Shaping a nanobody against a Blautia Hpt domain

The site on this Hpt domain-containing protein from Blautia posed a problem of mixed chemistry. Its largely helical surface was rich in glutamates, with basic, aromatic and aliphatic side chains among them, so a binder had to cover the nonpolar parts while accommodating the charges. All structures and binding effects described here were computed, and none was measured.

Target sequence: MNLAECYGEMGADYQGTMQRLCSEKLIERIVLKFLEDPSFGQLQEGLEMHNHQQAFQAAHTLKGISQNLGFTKLGEASAELTDSLRKALDSTAYVQFEQVKSEYTTAIRTIEKYREGK

Starting nanobody: QVQLQESGGGLVQPGGSLRLSCAASGRIPINYKLGWFRQAPGKGREFVASIRLLTGFTDYTDSVKGRFTISRDNAKNTMYLQMNNLKPEDTATYYCARRKLGGRGFSEEDYDHWGQGTQVTVSS

Backbone model:
Amino acid sequence: MNLAECYGEMGADYQGTMQRLCSEKLIERIVLKFLEDPSFGQLQEGLEMHNHQQAFQAAHTLKGISQNLGFTKLGEASAELTDSLRKALDSTAYVQFEQVKSEYTTAIRTIEKYREGK
Amino acid sequence: QVQLQESGGGLVQPGGSLRLSCAASGRIPINYKLGWFRQAPGKGREFVASIRLLTGFTDYTDSVKGRFTISRDNAKNTMYLQMNNLKPEDTATYYCARRKLGGRGFSEEDYDHWGQGTQVTVSS
Repeated sequence: MNLAECYGEMGADYQGTMQRLCSEKLIERIVLKFLEDPSFGQLQEGLEMHNHQQAFQAAHTLKGISQNLGFTKLGEASAELTDSLRKALDSTAYVQFEQVKSEYTTAIRTIEKYREGK
Repeated sequence: QVQLQESGGGLVQPGGSLRLSCAASGRIPINYKLGWFRQAPGKGREFVASIRLLTGFTDYTDSVKGRFTISRDNAKNTMYLQMNNLKPEDTATYYCARRKLGGRGFSEEDYDHWGQGTQVTVSS
């Protein structure tokens, strides 16, 4: 599986990401680095500990990283959660977190499959 | 603060099977990996297997592929190592460990929390 196929399997925007970053080698490097990004773990921790500020900051960071990488689905889920957390930490945020977790899981699994097949 | 506790070690004949457990107390972020290392007398710790809790994605050292299976039960906060067709060369103290973010996870320096170990002895 090549990098474009990895993006296709995730429903991510490879063409847009290539236009912004202009280097497949750079895109590959930051995609693989995403496997080790702490933002999702920090988001989950913040929500579990009812730490509104930590949850908001982590969701905002995950949104930015996802948008930069062209991870459209994860970026959209993270943006909705970020918008809710900007207002309050309530039951809406916990529901929206499940969609973020679903999209994050898909992204991680697909990237792991890409790395194994290289 | 996380603590890891191994269990399930013992004495078994060549060709036999054992199942090791690693129970975690405390919080482990779901995107982390847990792994198994082993240490034979007079040798360093060597990587055996790892699993990412979120996805179930696994890695194995070559000498155990096809014989050992790592798994996890996130609801029980527990990781397992099913060891089949055991050989005398598998004799070691087995440690479970939590992987730090970063690194490739094959070196003990990539892990920041360790259990106390459980002895596996494969002997006639």

Numbering runs sequentially along each chain, without an antibody scheme. The nanobody's CDR1 lay against target residues from Phe40 to Glu48 and touched Tyr104, CDR2 followed the helical stretch from Tyr104 to Glu116, and CDR3 reached Glu36 and Pro38. Each variant made one swap in the working design, the best nanobody up to that point.

By the model's reckoning, the Leu54Pro variant in CDR2 was a far weaker binder than the working design. Leucine had rested against the target's Tyr104 and Thr105, and with proline the nanobody could not be placed reliably. Proline has less reach and restricts the backbone, either of which could have mattered.

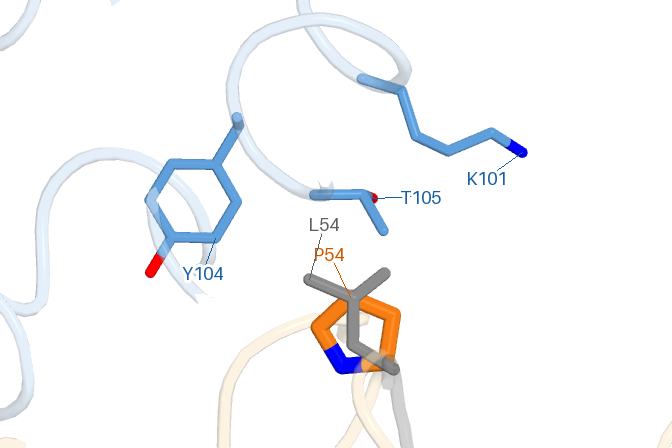
Leu54Pro beside target Lys101, Tyr104 and Thr105, with the old side chain gray, the new one orange and target residues blue. Dashes in these pictures mark polar contacts in a single prediction; the description keeps to bonds found in a majority of the models.

Against the working design, Phe57Leu, also in CDR2, likely lost on binding. The ring had lain across target Glu112 and Glu116, whereas leucine gave no dependable model of the complex. Being hydrophobic was apparently not sufficient here.

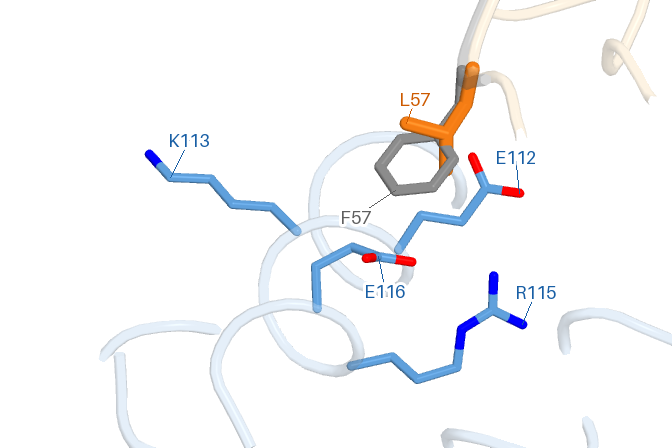
Phe57Leu with target Glu112, Arg115 and Glu116.

Predicted binding after Arg27Gln, in CDR1, was about the same. Arginine had formed a salt bridge with target Glu48, which glutamine only grazed. That ion pair seemed to be worth little, as is common where water competes for both charges.

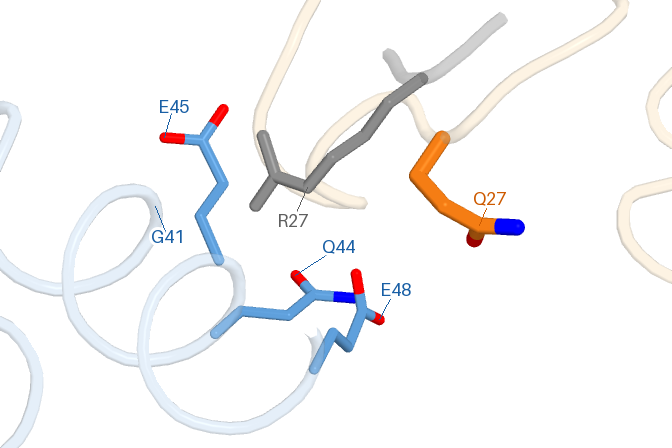
Arg27Gln with target Gln44, Glu45 and Glu48.

Modelled binding with Leu54Gln worsened sharply. The packing on target Tyr104 and Thr105 gave way to an uncertain complex. Since a flexible polar side chain fared as poorly as proline, the likely common cause was the loss of leucine's nonpolar bulk.

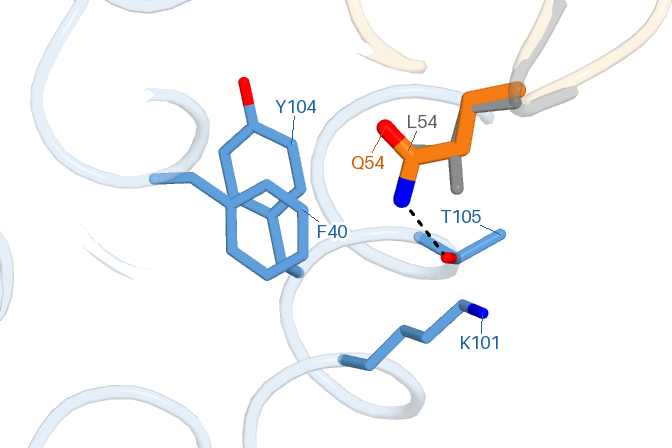
Leu54Gln with target Phe40, Tyr104 and Thr105.

For the Phe57Gln variant, the expected binding was on par with the working design's. Glutamine still leaned on target Glu112 and now hydrogen-bonded to Glu116. Nearby, the binder's Thr55 gained packing on Glu112 while its Arg52 came off Ile108. These glutamates seemed to accept either a broad ring or a hydrogen-bond donor, and leucine had offered neither. Phe57 stayed.

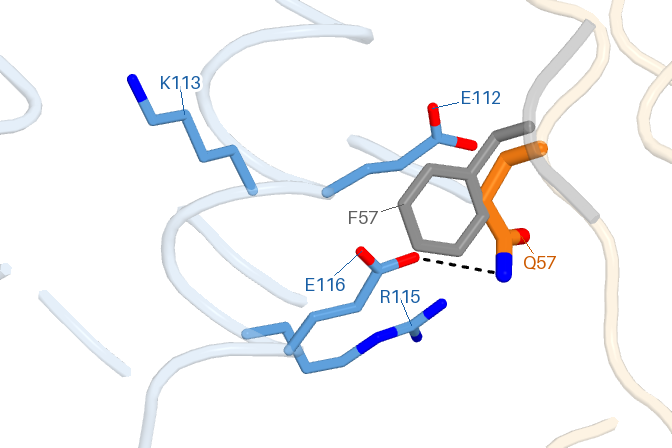
Phe57Gln with target Glu112 and Glu116.

The Thr55Ile variant in CDR2 came out as a much weaker binder in the model. Threonine had nestled against target Ile108 and Arg109 and hydrogen-bonded to Glu112, but isoleucine left the docking unresolved. Both residues branch at the beta carbon, which pointed to the missing hydroxyl or the added bulk.

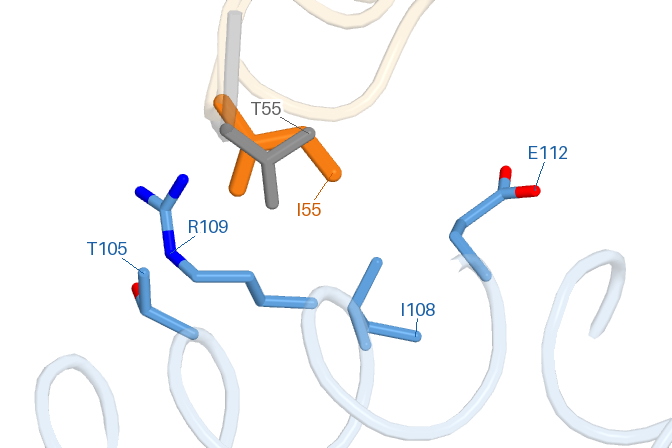
Thr55Ile with target Ile108, Arg109 and Glu112.

Asn31Lys, in CDR1, likely lost to the working design by a wide margin. Asparagine had both touched and hydrogen-bonded to target Tyr104, and no trustworthy arrangement emerged with lysine. A long cation might suit an acidic surface in general, but this spot probably needed a short, neutral polar group.

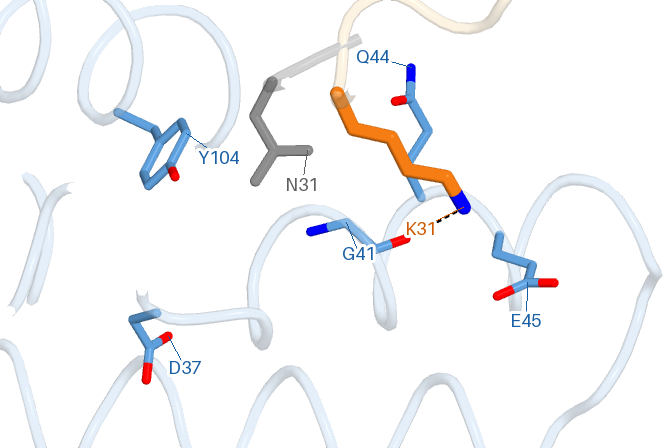
Asn31Lys with target Asp37, Gln44 and Tyr104.

Computed binding after Arg27Leu was stronger. The salt bridge to target Glu48 disappeared, and leucine settled against Glu45 instead. A glutamate has methylene groups beneath its charge, and covering these plausibly paid more than either the ion pair or glutamine's glancing touch. Leu27 entered the working design.

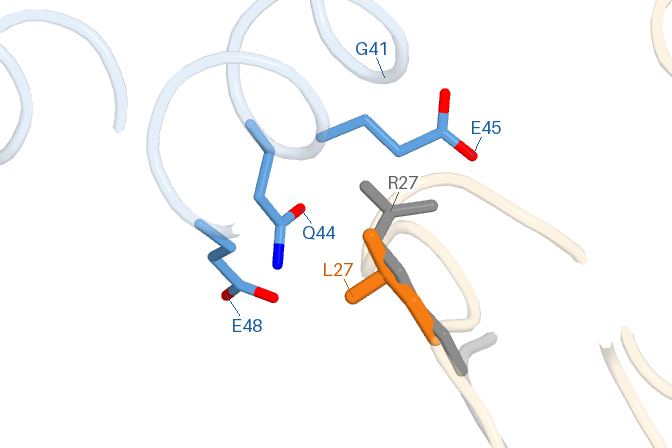
Arg27Leu with target Glu45 and Glu48.

With Thr55Pro, predicted binding fell steeply. In the updated working design, threonine packed against target Ile108, Arg109 and Glu112 and kept its hydrogen bond to Glu112. The proline variant found no convincing position on the target. Like isoleucine, proline lacks the hydroxyl, and it may also have strained the loop.

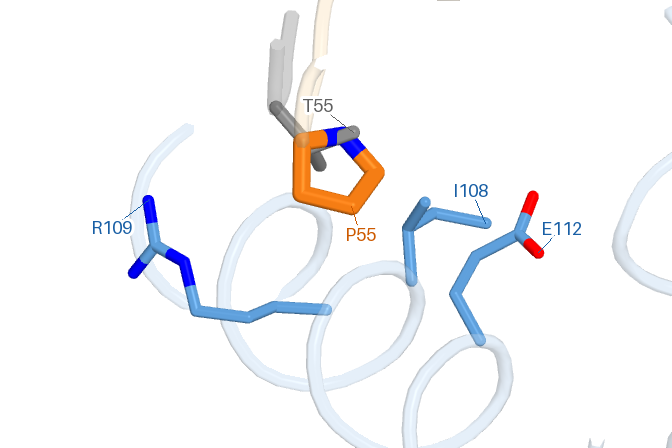
Thr55Pro with target Ile108, Arg109 and Glu112.

Arg104Ser, in the binder's CDR3, was expected to bind about as well as the working design. The arginine had sat near the like charge of target Arg115, while serine made no lasting contact. Any repulsion was apparently too mild to matter, and the swap was not kept.

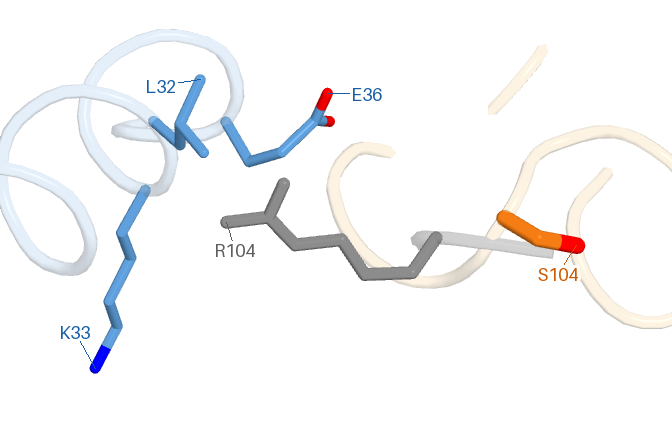
Arg104Ser with target Leu32, Lys33 and Glu36.

The model made Thr55Glu a far weaker binder. Of threonine's contacts, glutamate kept only the packing on target Arg109, and it put a negative charge beside Glu112, where the hydrogen bond had been. The binder's Arg52 and Arg99 also lost their salt bridges to target Glu36. Replacing a donor with a like charge probably unsettled the wider interface.

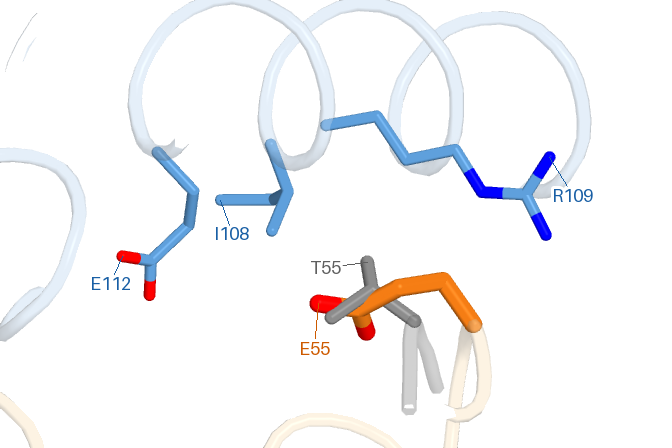
Thr55Glu with target Ile108, Arg109 and Glu112.

Ile30Leu, in CDR1, likely beat the working design by a wide margin. Isoleucine had packed on target Gln44 and made a backbone hydrogen bond to it, and leucine retained only the hydrogen bond. The contacts did not explain the gain, although moving the branch away from the backbone may have eased the loop's conformation. Leu30 was carried forward with Leu27.

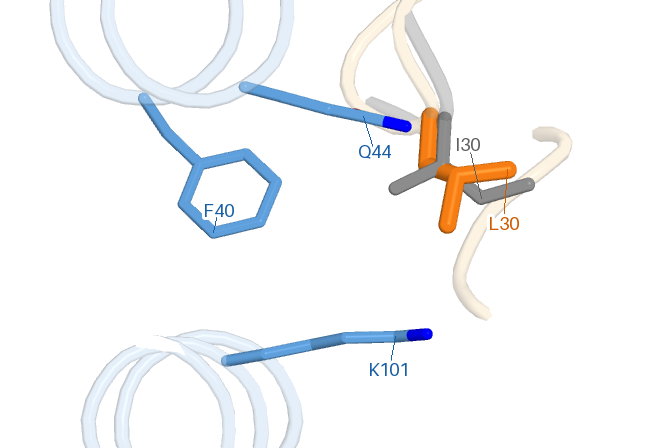
Ile30Leu with target Phe40, Gln44 and Lys101.

Binding after Leu101Pro, in CDR3, was predicted to be weaker. Leucine had rested on target Pro38, whereas the new proline lay against Glu36, and the binder's Arg52 lost its salt bridge to that glutamate. The shorter residue seemed to leave a useful nonpolar patch uncovered.

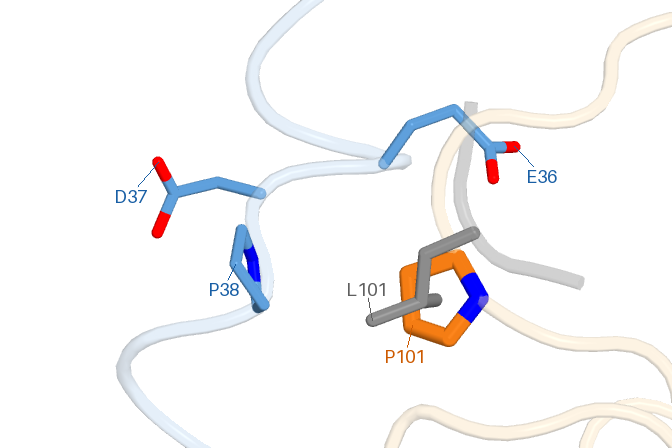
Leu101Pro with target Glu36 and Pro38.

Modelled binding with Pro29Leu, in CDR1, dropped greatly. Proline had sat against target Gly41, and leucine extended that contact to Gln44 and Glu45. Elsewhere, however, the binder's Leu54 came off target Ile108 and its Gly102 lost a backbone hydrogen bond to Glu36. Glycine lets a partner approach a helix closely, so a larger, less rigid residue may have shifted the whole nanobody.

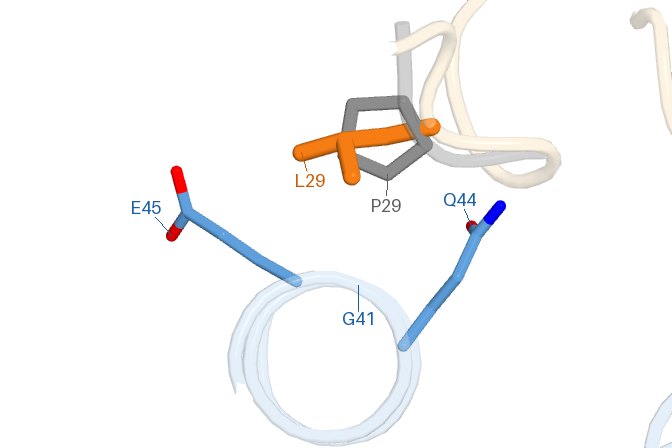
Pro29Leu with target Gly41, Gln44 and Glu45.

For Leu101Thr, the expectation was weaker binding than the working design's. Like proline, threonine traded target Pro38 for Glu36. This time the binder lost Leu54's packing on Ile108 and Gly102's hydrogen bond to Glu36. Both results suggested that position 101 needed leucine's reach to cover Pro38.

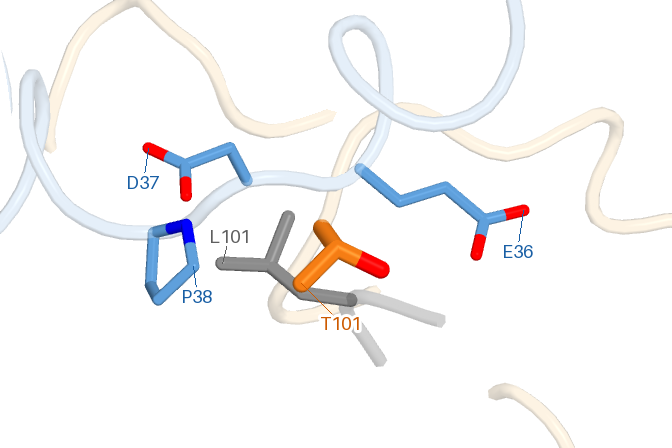
Leu101Thr with target Glu36 and Pro38.

By the model's estimate, Thr55Phe bound far more weakly. Threonine's snug contact with target Ile108, Arg109 and Glu112 was replaced by a complex too uncertain to interpret. The ring may have been too large, but what every substitute here lacked was a small side chain able to donate a hydrogen bond to Glu112.

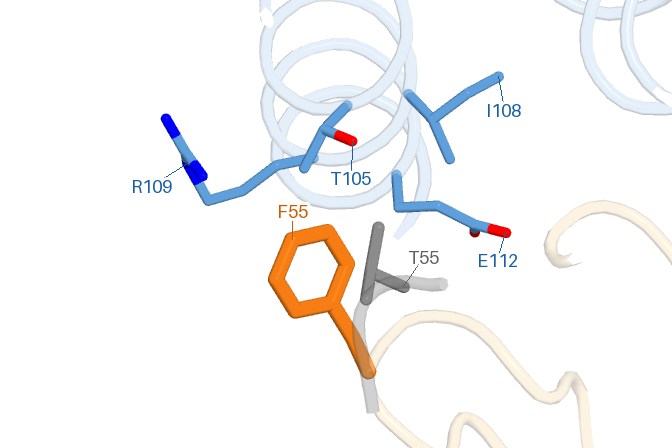
Thr55Phe with target Ile108, Arg109 and Glu112.

The best design overall was Arg27Leu/Ile30Leu. Its predicted binding was far better than the starting nanobody's, and its interface was modelled with confidence.

Final nanobody: QVQLQESGGGLVQPGGSLRLSCAASGLIPLNYKLGWFRQAPGKGREFVASIRLLTGFTDYTDSVKGRFTISRDNAKNTMYLQMNNLKPEDTATYYCARRKLGGRGFSEEDYDHWGQGTQVTVSS

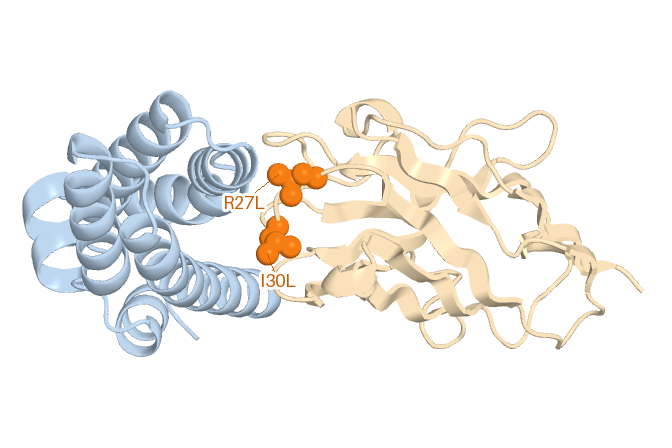
The whole final complex, with the target pale blue, the binder pale orange and the side chains of Arg27Leu/Ile30Leu as orange spheres.

For this target, the predictions favored a closely fitted CDR2, with nonpolar Leu54 over target Tyr104, Thr105 and Ile108, and the small hydroxyl-bearing Thr55 bonded to Glu112. Binder position 57 took either phenylalanine or glutamine against Glu112 and Glu116. In CDR1 they favored Leu27 along target Glu45 and Glu48, compact Pro29 against Gly41, and Leu30 with its backbone bonded to Gln44. They also favored the short polar Asn31, which ended up against target Phe40 and Tyr104, hydrogen-bonded to the backbone of Asp37. In CDR3, Leu101 covered target Pro38. The binder's Arg52 paired with Glu36 and Glu112, and Arg99 and the Gly102 backbone also held Glu36, though none of these binder residues was swapped.

The predictions argued against proline or glutamine at binder position 54, losing the hydroxyl at 55, leucine at 29 or 57, lysine at 31 and shorter side chains at 101. Despite all the target's glutamates, they favored close fit and well-placed hydrogen bonds over simply offering more positive charge.